Met9 is the residue to notice first at this site. It is a long, flexible, greasy side chain on a helix of the target, and three binder residues lean on it at once: Ile37, Ile65 and Phe68. The target is an OspC family protein, an effector that Shigella delivers through its type III secretion system. Beyond Met9, the site mixes aromatic residues (Tyr16, Tyr28, Phe33) with charged ones (Asp6, Lys22, Asp24, Lys32), so a binder has to satisfy both greasy and polar neighbors.

The binder is a small helical protein. Its helix 2 and helix 3 lie against the target, and the loop between them carries Phe45 and Asp48. Structures and effects alike are computed here; none of them has been measured in an experiment.

Target sequence: NNKVTDKKMAHQALAYSLGNKKADIALYLLSKFNFTKQDVAEMEKMKNNRYCNLYDVEYLLSEDGANYKVLEYFINNGLVDVNKRFQKANSGDTMLDNAMKSKDSKTIDFLLKNGAVSGKRFGR

Starting binder sequence: MSESSSERSREILEEIRRIVQRPKERGGDAETIRRAIPFLLSIAFSVDFSEEQSIFVAEQLEIMIELFEKALSQ

Folding the sequences together gives this model.
């Protein structure tokens, strides 16, 4: 526990930014706290955060109203698996499923270019 | 945007500044800072901000998170 960074409050701040669709705040935090794929996995496990209790991070990145630049950052920097199936709300769906429900053609095209598939391809 | 909406966002920015300024200048124990961060988050997300205002808010959150980590390490 000496100098190991405890990013717990940074995880909270990022999750709130994603859930409240505050893209500028989210992008700033990402640039300052050097989030990794492991940090995203840890955010998924947070219990006293109203967004991560109910939603996968990948859900928050792709739901209606989510900001394209934030999603692009997460994908381009390898912070999430483009085909992770949600474990919480809309369990089994992927980010592509969210984008299709929103009819967000720009996000759909971006996800497809990055190898996204619908969660229906995996069965139940 | 109405004047009352713009006034509210300025009021929130001022409150954020004051909340962060005190522990920044005088220090603070980890528990006091820890309790302040959820409050900052709630007021920061109660209004819409311009891009410039959003950057200011993000900077204040960074400062508070760093102050918390510093207070923990004592």
């Amino acid at each position: 526990n000496n100098k190991v960074t405890d990013k717990k409050m940074a995880h909270q701040a990022l999750a709130y930014s994603l859930g409240n669709k505050k893209a500028d705040i989210a992008l700033y935090l990402l640039s300052k706290f050097n989030f990794t794929k492991q940090d995203v996995a840890e955010m998924e496990k947070m219990k006293n955060n109203r967004y991560c209790n109910l939603y996968d991070v990948e859900y928050l990145l792709s739901e209606d109203g989510a900001n394209y630049k934030v999603l692009e950052y997460f994908i381009n920097n390898g912070l999430v698996d483009v085909n992770k199936r949600f474990q919480k709300a809309n369990s089994g769906d992927t980010m592509l499923d969210n984008a299709m429900k929103s009819k967000d053609s720009k996000t759909i095209d971006f996800l497809l270019k990055n190898g996204a598939v619908s969660g229906k391809r995996f069965g139940r | 945007m109405s004047e009352s909406s713009s006034e509210r966002s300025r009021e929130i920015l001022e409150e954020i500044r004051r909340i962060v300024q005190r522990p920044k200048e005088r220090g603070g124990d980890a528990e006091t800072i820890r309790r302040a961060i959820p409050f900052l988050l709630s007021i920061a997300f109660s209004v819409d901000f311009s891009e410039e205002q959003s950057i200011f808010v993000a900077e204040q959150l960074e400062i508070m998170i760093e102050l918390f980590e510093k207070a923990l390490s004592q």

Each design below is compared with the running best, which at first is the starting binder.

### Valine in place of Arg34

Arg34 sits on helix 2 of the binder, where it makes only marginal contact with the target's Met9. The replacement swaps a long, positively charged side chain for a short, greasy one.

Model output for this replacement: impaired binding to the target. The running best stays as it is. The model finds no reliable placement for the new complex, so there are no new contacts to read, and the faint old contact does not explain the loss.

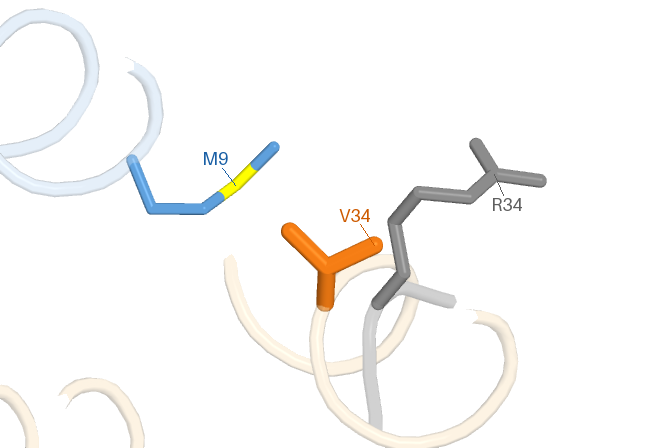
Valine in place of the binder's Arg34, laid onto the earlier design's pose, with the old side chain in gray, the new one in orange and the target's Met9 in blue. In every panel, a dashed line is a polar contact in that particular model; the discussion ignores those that don't recur across predictions.

### Glutamate in place of Leu41, histidine in place of Glu62

Leu41, on helix 2, rests against the target's Ala13 and Tyr16. Glu62, on helix 3, hydrogen-bonds to Tyr28 and lies along Tyr28, Lys32 and Phe33. This design replaces both.

The verdict on this variant is a prediction of destabilized binding, and it is set aside. Its pose is too uncertain to show what either new side chain touches. One likely cost is the charge that glutamate brings to a greasy contact, but the two replacements are not separated.

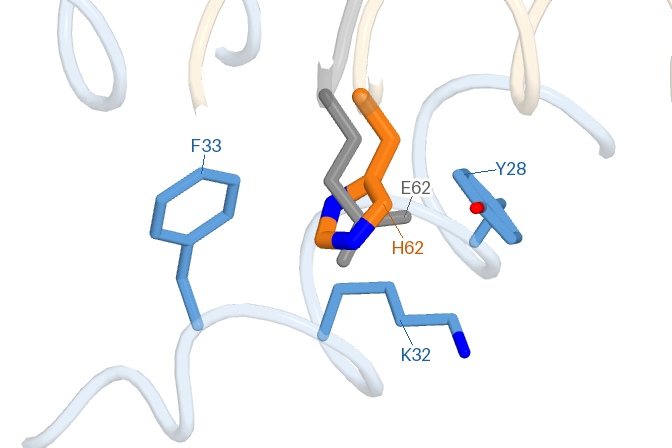
Histidine in place of the binder's Glu62, with the target's Tyr28, Lys32 and Phe33.

### Lysine in place of Ile37, isoleucine in place of Glu51

Ile37 packs against the target's Met9 from helix 2. Glu51, at the start of the binding stretch of helix 3, sits near Asp24, a residue of the same negative charge. One replacement adds a charge beside a greasy residue; the other removes a charge from beside its like.

The complex with this variant is predicted to bind less tightly than the running best, which is kept. Again the model offers no dependable pose. Lysine is probably a poor partner for Met9, yet the result belongs to the pair, and the effect of isoleucine alone stays unknown.

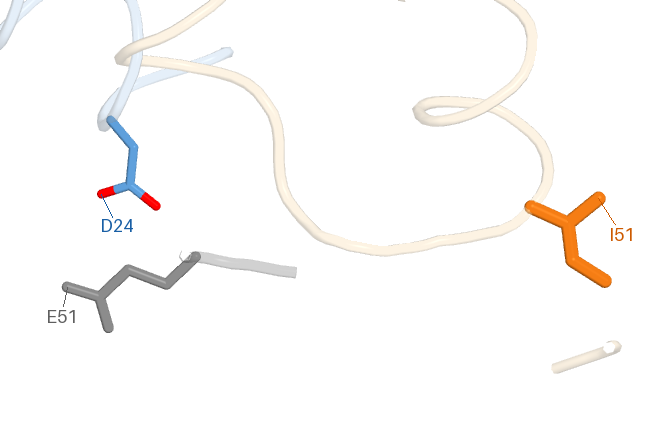
Isoleucine in place of the binder's Glu51, laid onto the earlier design's pose, near the target's Asp24.

### Valine in place of Ala58

Ala58 is a small residue on helix 3, set against the target's Ile25 and Tyr28. Valine keeps the greasy character and adds bulk.

On this prediction, the replacement would make binding weaker, so alanine stays. The new pose is not trustworthy enough to give contacts. A plausible reading is that the space beside Ile25 and Tyr28 has little room for a larger side chain.

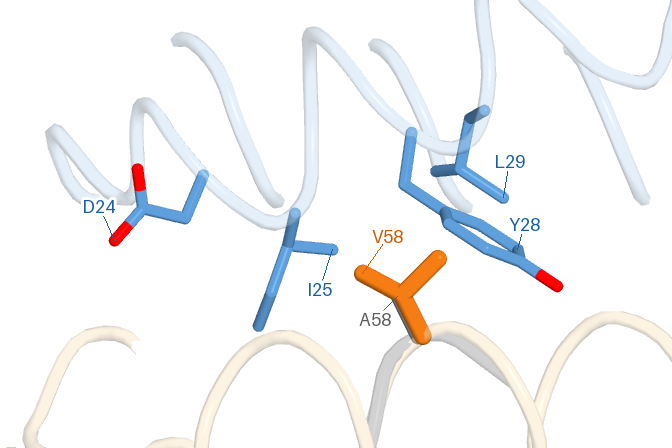
Valine in place of the binder's Ala58, laid onto the earlier design's pose, with the target's Asp24, Ile25, Tyr28 and Leu29.

### Glutamine in place of Glu69

Glu69 lies toward the end of helix 3, at the fringe of the interface, with only slight contact to the target's Thr5, Asp6 and Lys7. Glutamine has nearly the same shape but no charge.

Model output for this replacement: much improved binding to the target. It is carried forward in the new running best. The glutamine side chain now hydrogen-bonds to the backbone of Asp6. Removing a negative charge from the neighborhood of the acidic Asp6 probably helps as well.

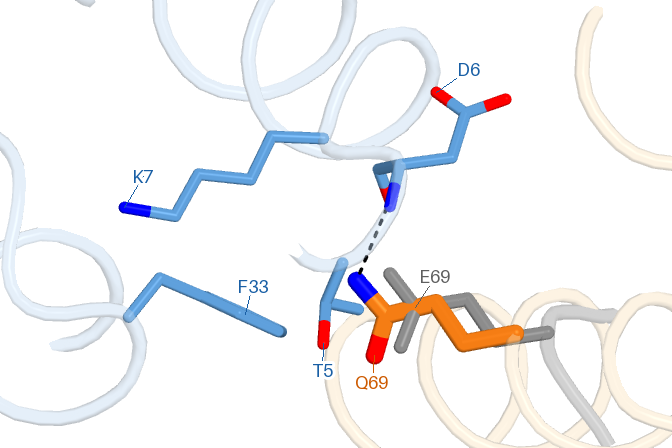
Glutamine in place of the binder's Glu69, with the target's Thr5, Asp6, Lys7 and Phe33.

### Arginine in place of Phe45, tryptophan in place of Val57

Phe45, in the loop, has the broadest reach of any binder residue: it touches the target's Tyr16, Ser17, Asn20, Lys22 and Ile25. Val57, on helix 3, packs on Ile25. Here a charged chain replaces the ring, and a very large ring replaces the valine.

The verdict on this variant is strongly destabilizing for predicted binding, and the running best holds. No contacts can be read from its unsettled pose. Arginine's positive charge near Lys22 is a likely burden, though tryptophan's share cannot be told apart.

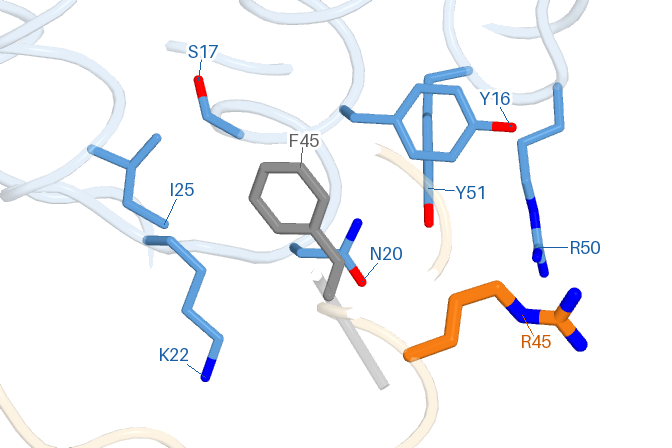
Arginine in place of the binder's Phe45, laid onto the earlier design's pose, with the target's Tyr16, Ser17, Asn20, Lys22, Ile25, Arg50 and Tyr51.

### Tyrosine in place of Phe45, glutamine in place of Glu66

Phe45 again starts with its five target neighbors, and tyrosine adds just a hydroxyl to its ring. Glu66, on helix 3, packs on the target's Phe33; glutamine removes its charge.

The complex with this variant is predicted to bind far less tightly than the running best, which remains. Tyr45 keeps only Asn20, and Gln66 has no lasting contact with the target. The backbone of the binder's Val47 gains a hydrogen bond to Lys22, which evidently does not compensate. The added polar group may suit the Phe45 site poorly, but the two changes came together.

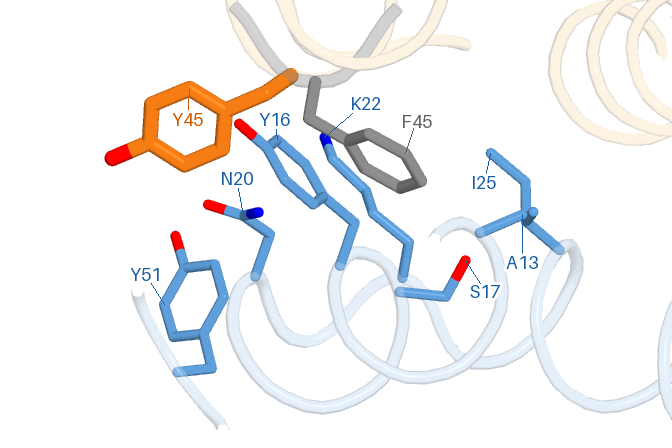
Tyrosine in place of the binder's Phe45, with the target's Ala13, Tyr16, Ser17, Asn20, Lys22, Ile25 and Tyr51.

### Leucine in place of Glu51, valine in place of Ala58

Glu51 still sits near the like-charged Asp24, and Ala58 still nestles against Ile25 and Tyr28. Leucine would remove the first charge, while valine returns at position 58, this time in company.

On this prediction, the pair would make binding much weaker, and neither replacement is kept. The pose is again unclear. Valine at 58 also did poorly alone, so its extra bulk is a reasonable suspect; what leucine contributes is not shown.

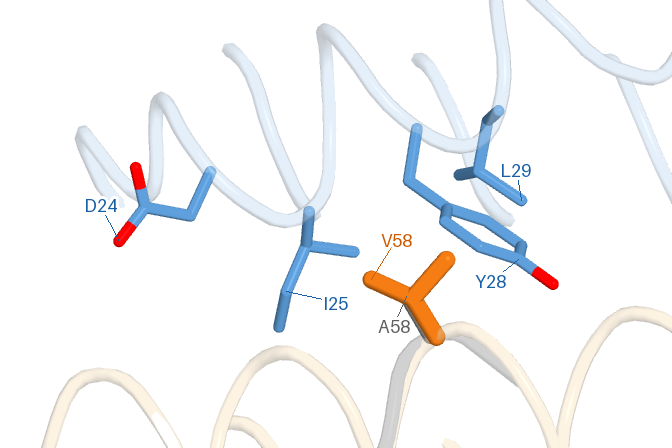
Valine in place of the binder's Ala58, laid onto the earlier design's pose, with the target's Asp24, Ile25, Tyr28 and Leu29.

### Glutamine in place of Lys24, alanine in place of Phe45

Lys24, on helix 1, has no steady contact with the target. Phe45 has its usual five. Alanine cuts the ring back to a single methyl group.

Model output for this pair: severely impaired binding to the target, so the running best stands. Gln24 touches nothing steadily, and Ala45 reaches only Asn20. Around them, the binder's Arg34 now packs on Met9, Ser54 packs on Asp24, and the Val47 backbone hydrogen-bonds to Lys22, while Leu41 loses Gln12 and Glu51 is no longer close to Asp24. The missing ring is the likelier cause, since position 24 lacks target contact both before and after.

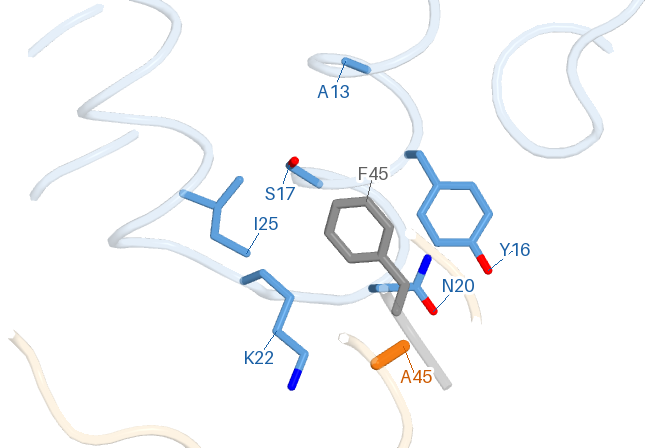
Alanine in place of the binder's Phe45, with the target's Ala13, Tyr16, Ser17, Asn20, Lys22 and Ile25.

### Isoleucine in place of Asp48, valine in place of Ile65

Asp48, in the loop, forms a salt bridge with the target's Lys22. Ile65, on helix 3, packs on Met9, Ala10 and Phe33. One replacement removes a charge; the other trims a greasy side chain by one carbon.

The verdict on this variant is strongly destabilizing for binding, as predicted, and both original residues stay. The model gives no firm pose. Isoleucine cannot pair with Lys22's charge, which is a likely part of the loss, but the share due to valine is unresolved.

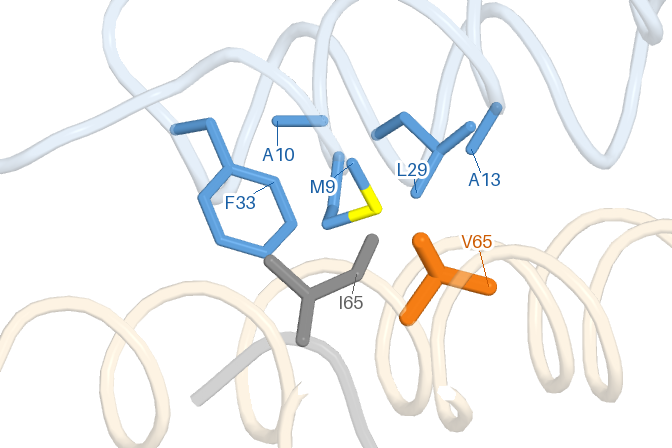
Valine in place of the binder's Ile65, laid onto the earlier design's pose, with the target's Met9, Ala10, Ala13, Leu29 and Phe33.

### Glycine in place of Ala58

Ala58 keeps its place against the target's Ile25 and Tyr28. Glycine removes its only side-chain carbon.

The complex with this variant is predicted to bind far less tightly than the running best, so alanine remains. Gly58 makes only glancing contact with Ile25 and Tyr28. The lost methyl probably leaves that spot underfilled.

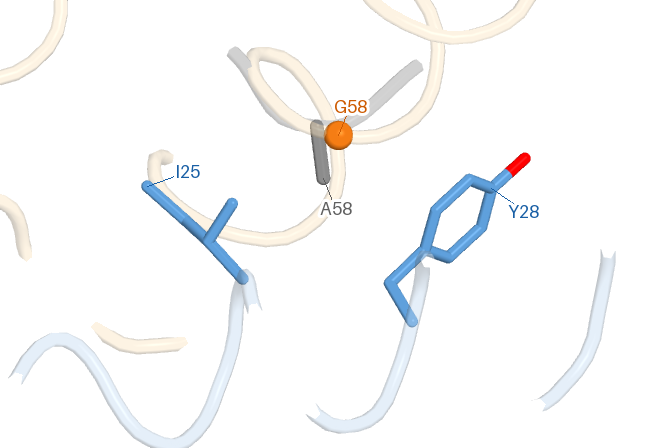
Glycine in place of the binder's Ala58, with the target's Ile25 and Tyr28.

### Aspartate in place of Glu59

Glu59, on helix 3, packs along the target's Tyr28. Aspartate carries the same charge on a side chain one carbon shorter.

On this prediction, the replacement would make binding much weaker, and glutamate is kept. The new pose is not clear enough to list contacts. With the charge unchanged, the shorter reach toward Tyr28 is the likeliest difference.

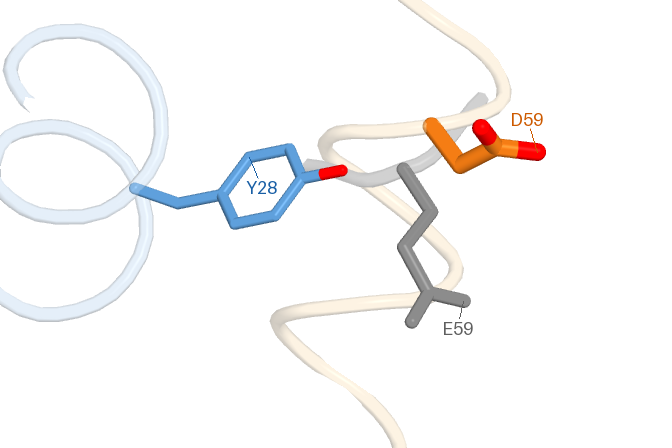
Aspartate in place of the binder's Glu59, with the target's Tyr28.

### Tyrosine in place of Asp48

Asp48 is still paired with the target's Lys22 through their opposite charges. Tyrosine offers a large ring and a hydroxyl, but no negative charge.

Model output for this replacement: severely impaired binding to the target. The running best keeps its aspartate. Tyr48 finds no steady contact at all, and the loss of the salt bridge to Lys22 is the probable reason.

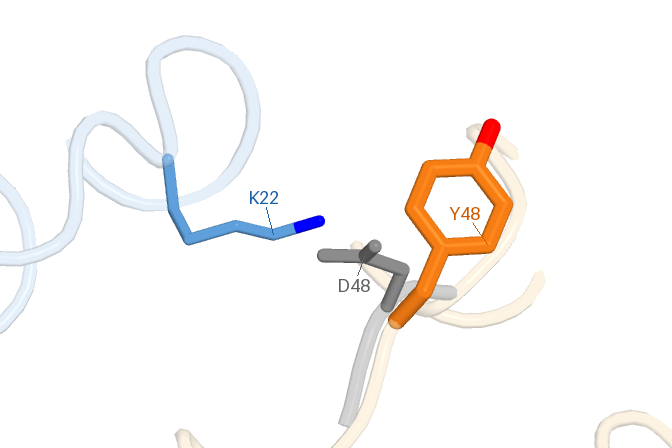
Tyrosine in place of the binder's Asp48, with the target's Lys22.

### Tyrosine in place of Phe68

Phe68, on helix 3, packs on the target's Met9. Tyrosine keeps the ring and adds a hydroxyl.

The verdict on this variant is stabilizing for binding, again as a prediction, and tyrosine joins glutamine 69 in the new running best. Tyr68 packs on Met9 just as phenylalanine did. The contacts therefore show why the change is tolerated, but not why it helps.

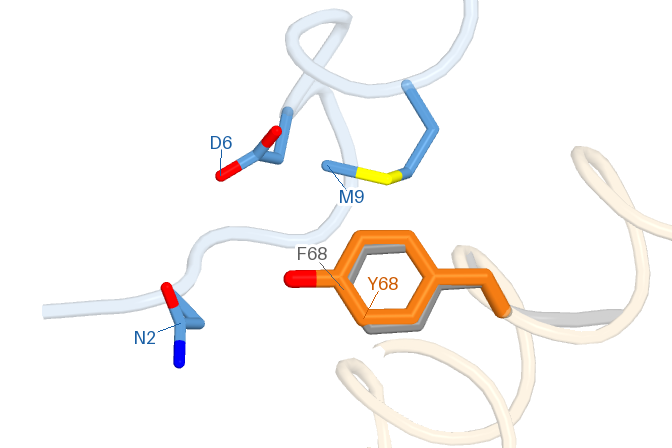
Tyrosine in place of the binder's Phe68, with the target's Asn2, Asp6 and Met9.

### Valine in place of Glu62

Glu62 both hydrogen-bonds to the target's Tyr28 and packs on Tyr28, Lys32 and Phe33. Valine can do only the second.

The complex with this variant is predicted to bind about as tightly as the running best, which is left unchanged. Val62 still packs on all three neighbors. Its greasy contact may roughly offset the lost hydrogen bond.

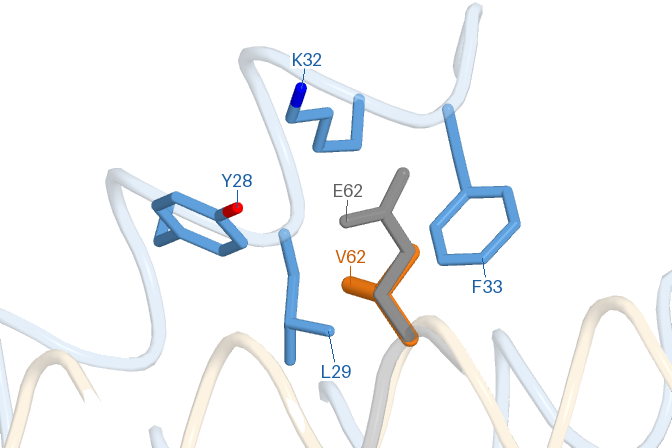
Valine in place of the binder's Glu62, with the target's Tyr28, Leu29, Lys32 and Phe33.

### Tyrosine in place of Phe45, tyrosine in place of Leu72

Tyrosine returns at position 45, where phenylalanine holds its five contacts. Its companion this time is at Leu72, near the end of helix 3, which packs on the target's Asp6.

On this prediction, the pair would make binding much weaker, and neither is carried forward. Tyr72 still packs on Asp6, but Tyr45 keeps only Tyr16 and Asn20. The Val47 backbone gains a hydrogen bond to Lys22, and Ser54 packs on Asp24. The shrunken contact at 45 is the more visible loss, though tyrosine there has never been tried alone.

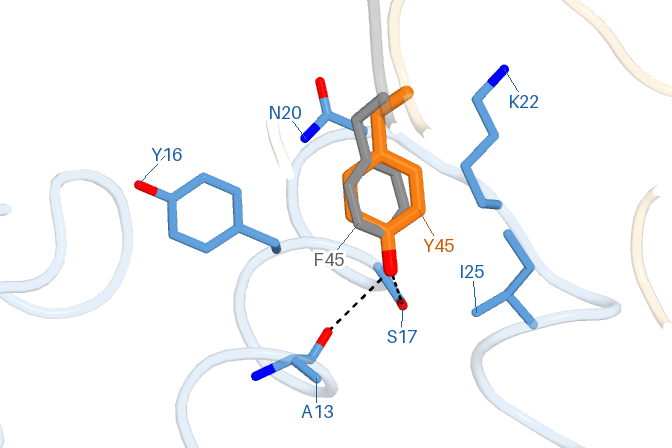
Tyrosine in place of the binder's Phe45, with the target's Ala13, Tyr16, Ser17, Asn20, Lys22 and Ile25.

### Leucine in place of Phe45, tyrosine in place of Glu62

Leucine at 45 is greasy but lacks a ring. At 62, tyrosine replaces the glutamate that hydrogen-bonds to Tyr28 and packs on Tyr28, Lys32 and Phe33.

Model output for this pair: impaired binding to the target, and the running best stays. Leu45 keeps Tyr16, Asn20 and Lys22 but loses Ser17 and Ile25. Tyr62 keeps Lys32 and Phe33 but loses Tyr28. Elsewhere, Leu41 lets go of Tyr16 and Glu66 of Phe33, despite new contacts from Ile55 to Tyr28, from Tyr68 to Asp6 by hydrogen bond, and from the Val47 backbone to Lys22, also by hydrogen bond. Leucine probably covers less surface than the ring, but the pair shares the result.

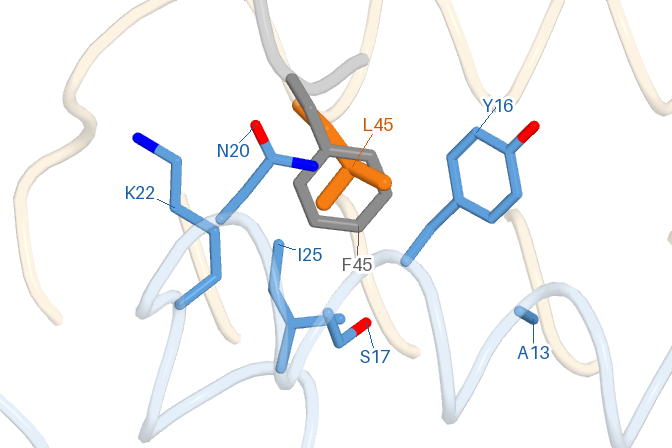
Leucine in place of the binder's Phe45, with the target's Ala13, Tyr16, Ser17, Asn20, Lys22 and Ile25.

### Phenylalanine in place of Pro38, asparagine in place of Ser54

Pro38, on helix 2, has no steady target contact. Ser54, on helix 3, only grazes the target's Asp24 and Ile25. Both replacements are larger.

The verdict on this variant is a prediction of stabilized binding, and both replacements enter the new running best. Phe38 packs on Met9 and Gln12, Asn54 packs on Ile25, and Gln69 adds a contact with Thr5. The likely gain is extra contact from two positions that had offered little, though how much each contributes is unknown.

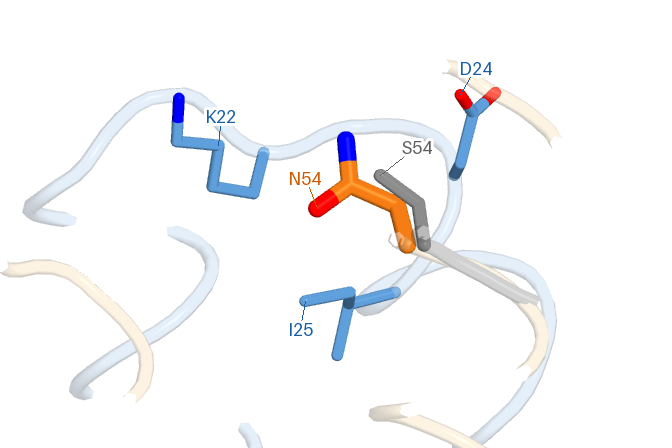
Asparagine in place of the binder's Ser54, with the target's Lys22, Asp24 and Ile25.

### Lysine in place of Glu59

Glu59 packs on the target's Tyr28. Lysine reverses the charge but keeps a long chain.

The complex with this variant is predicted to bind about as tightly as the running best, so glutamate is retained. Lys59 still packs on Tyr28. Length seems to matter more here than the sign of the charge, which also fits the poor showing of the shorter aspartate.

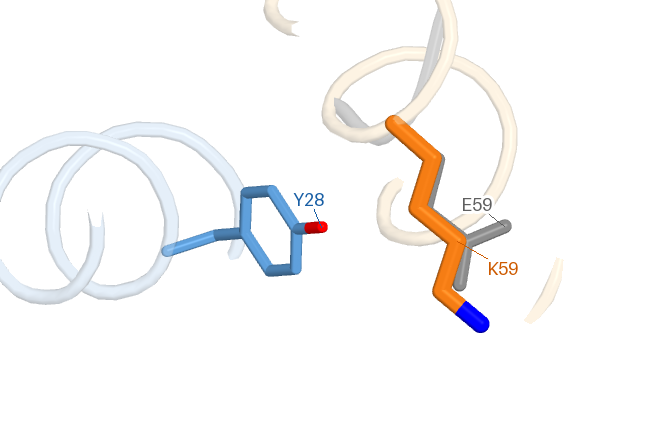
Lysine in place of the binder's Glu59, with the target's Tyr28.

### The overall best

The best design carries four replacements: glutamine 69, tyrosine 68, phenylalanine 38 and asparagine 54. It is predicted to bind far more tightly than the starting binder.

Final binder sequence: MSESSSERSREILEEIRRIVQRPKERGGDAETIRRAIFFLLSIAFSVDFSEEQNIFVAEQLEIMIELYQKALSQ

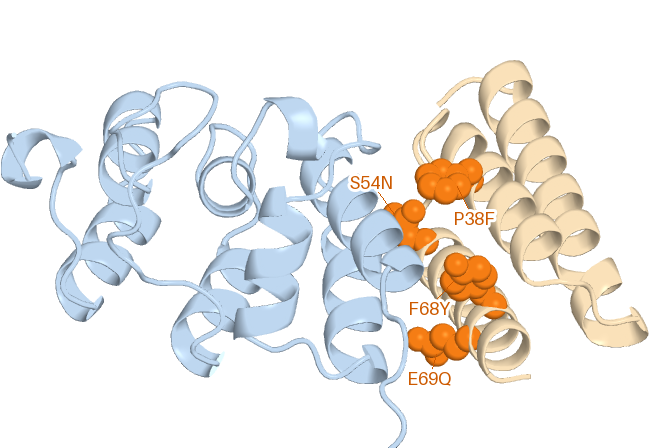
The whole final complex, with the target in pale blue, the binder in pale orange and the side chains that differ from the start as orange spheres.

### What this target wants from a binder

The predictions favor a greasy cluster around the target's Met9. In the best design, Arg34, Ile37, Phe38, Ile65 and Tyr68 all pack there. An aromatic ring suits position 68, with tyrosine ahead of phenylalanine, and phenylalanine looks useful at 38, though it was tested only alongside asparagine 54. Lysine at 37 and valine at 65 appear only in losing pairs, so they are doubtful rather than excluded.

In the loop, the predictions favor phenylalanine at 45. Arginine, tyrosine, alanine and leucine all fare worse there, each with a companion change, and every one whose contacts can be read touches fewer target residues. Position 48 wants a negative charge to face Lys22: tyrosine alone does much worse, and isoleucine fails in a pair.

On helix 3, position 58 calls for alanine, since both the larger valine and the smaller glycine do worse alone. Position 59 needs a long side chain against Tyr28, with either charge, and aspartate is best avoided. Position 62 is more forgiving, as valine matches glutamate. Position 69 favors a neutral glutamine that can hydrogen-bond to the backbone of Asp6.

Glu51 remains an open question. It sits close to the like-charged Asp24, yet its greasy replacements were tried only in losing pairs, so a single change there would be informative. Overall, the predictions favor filling thinly used positions near Met9 and Ile25 while leaving Phe45, Asp48 and Ala58 alone.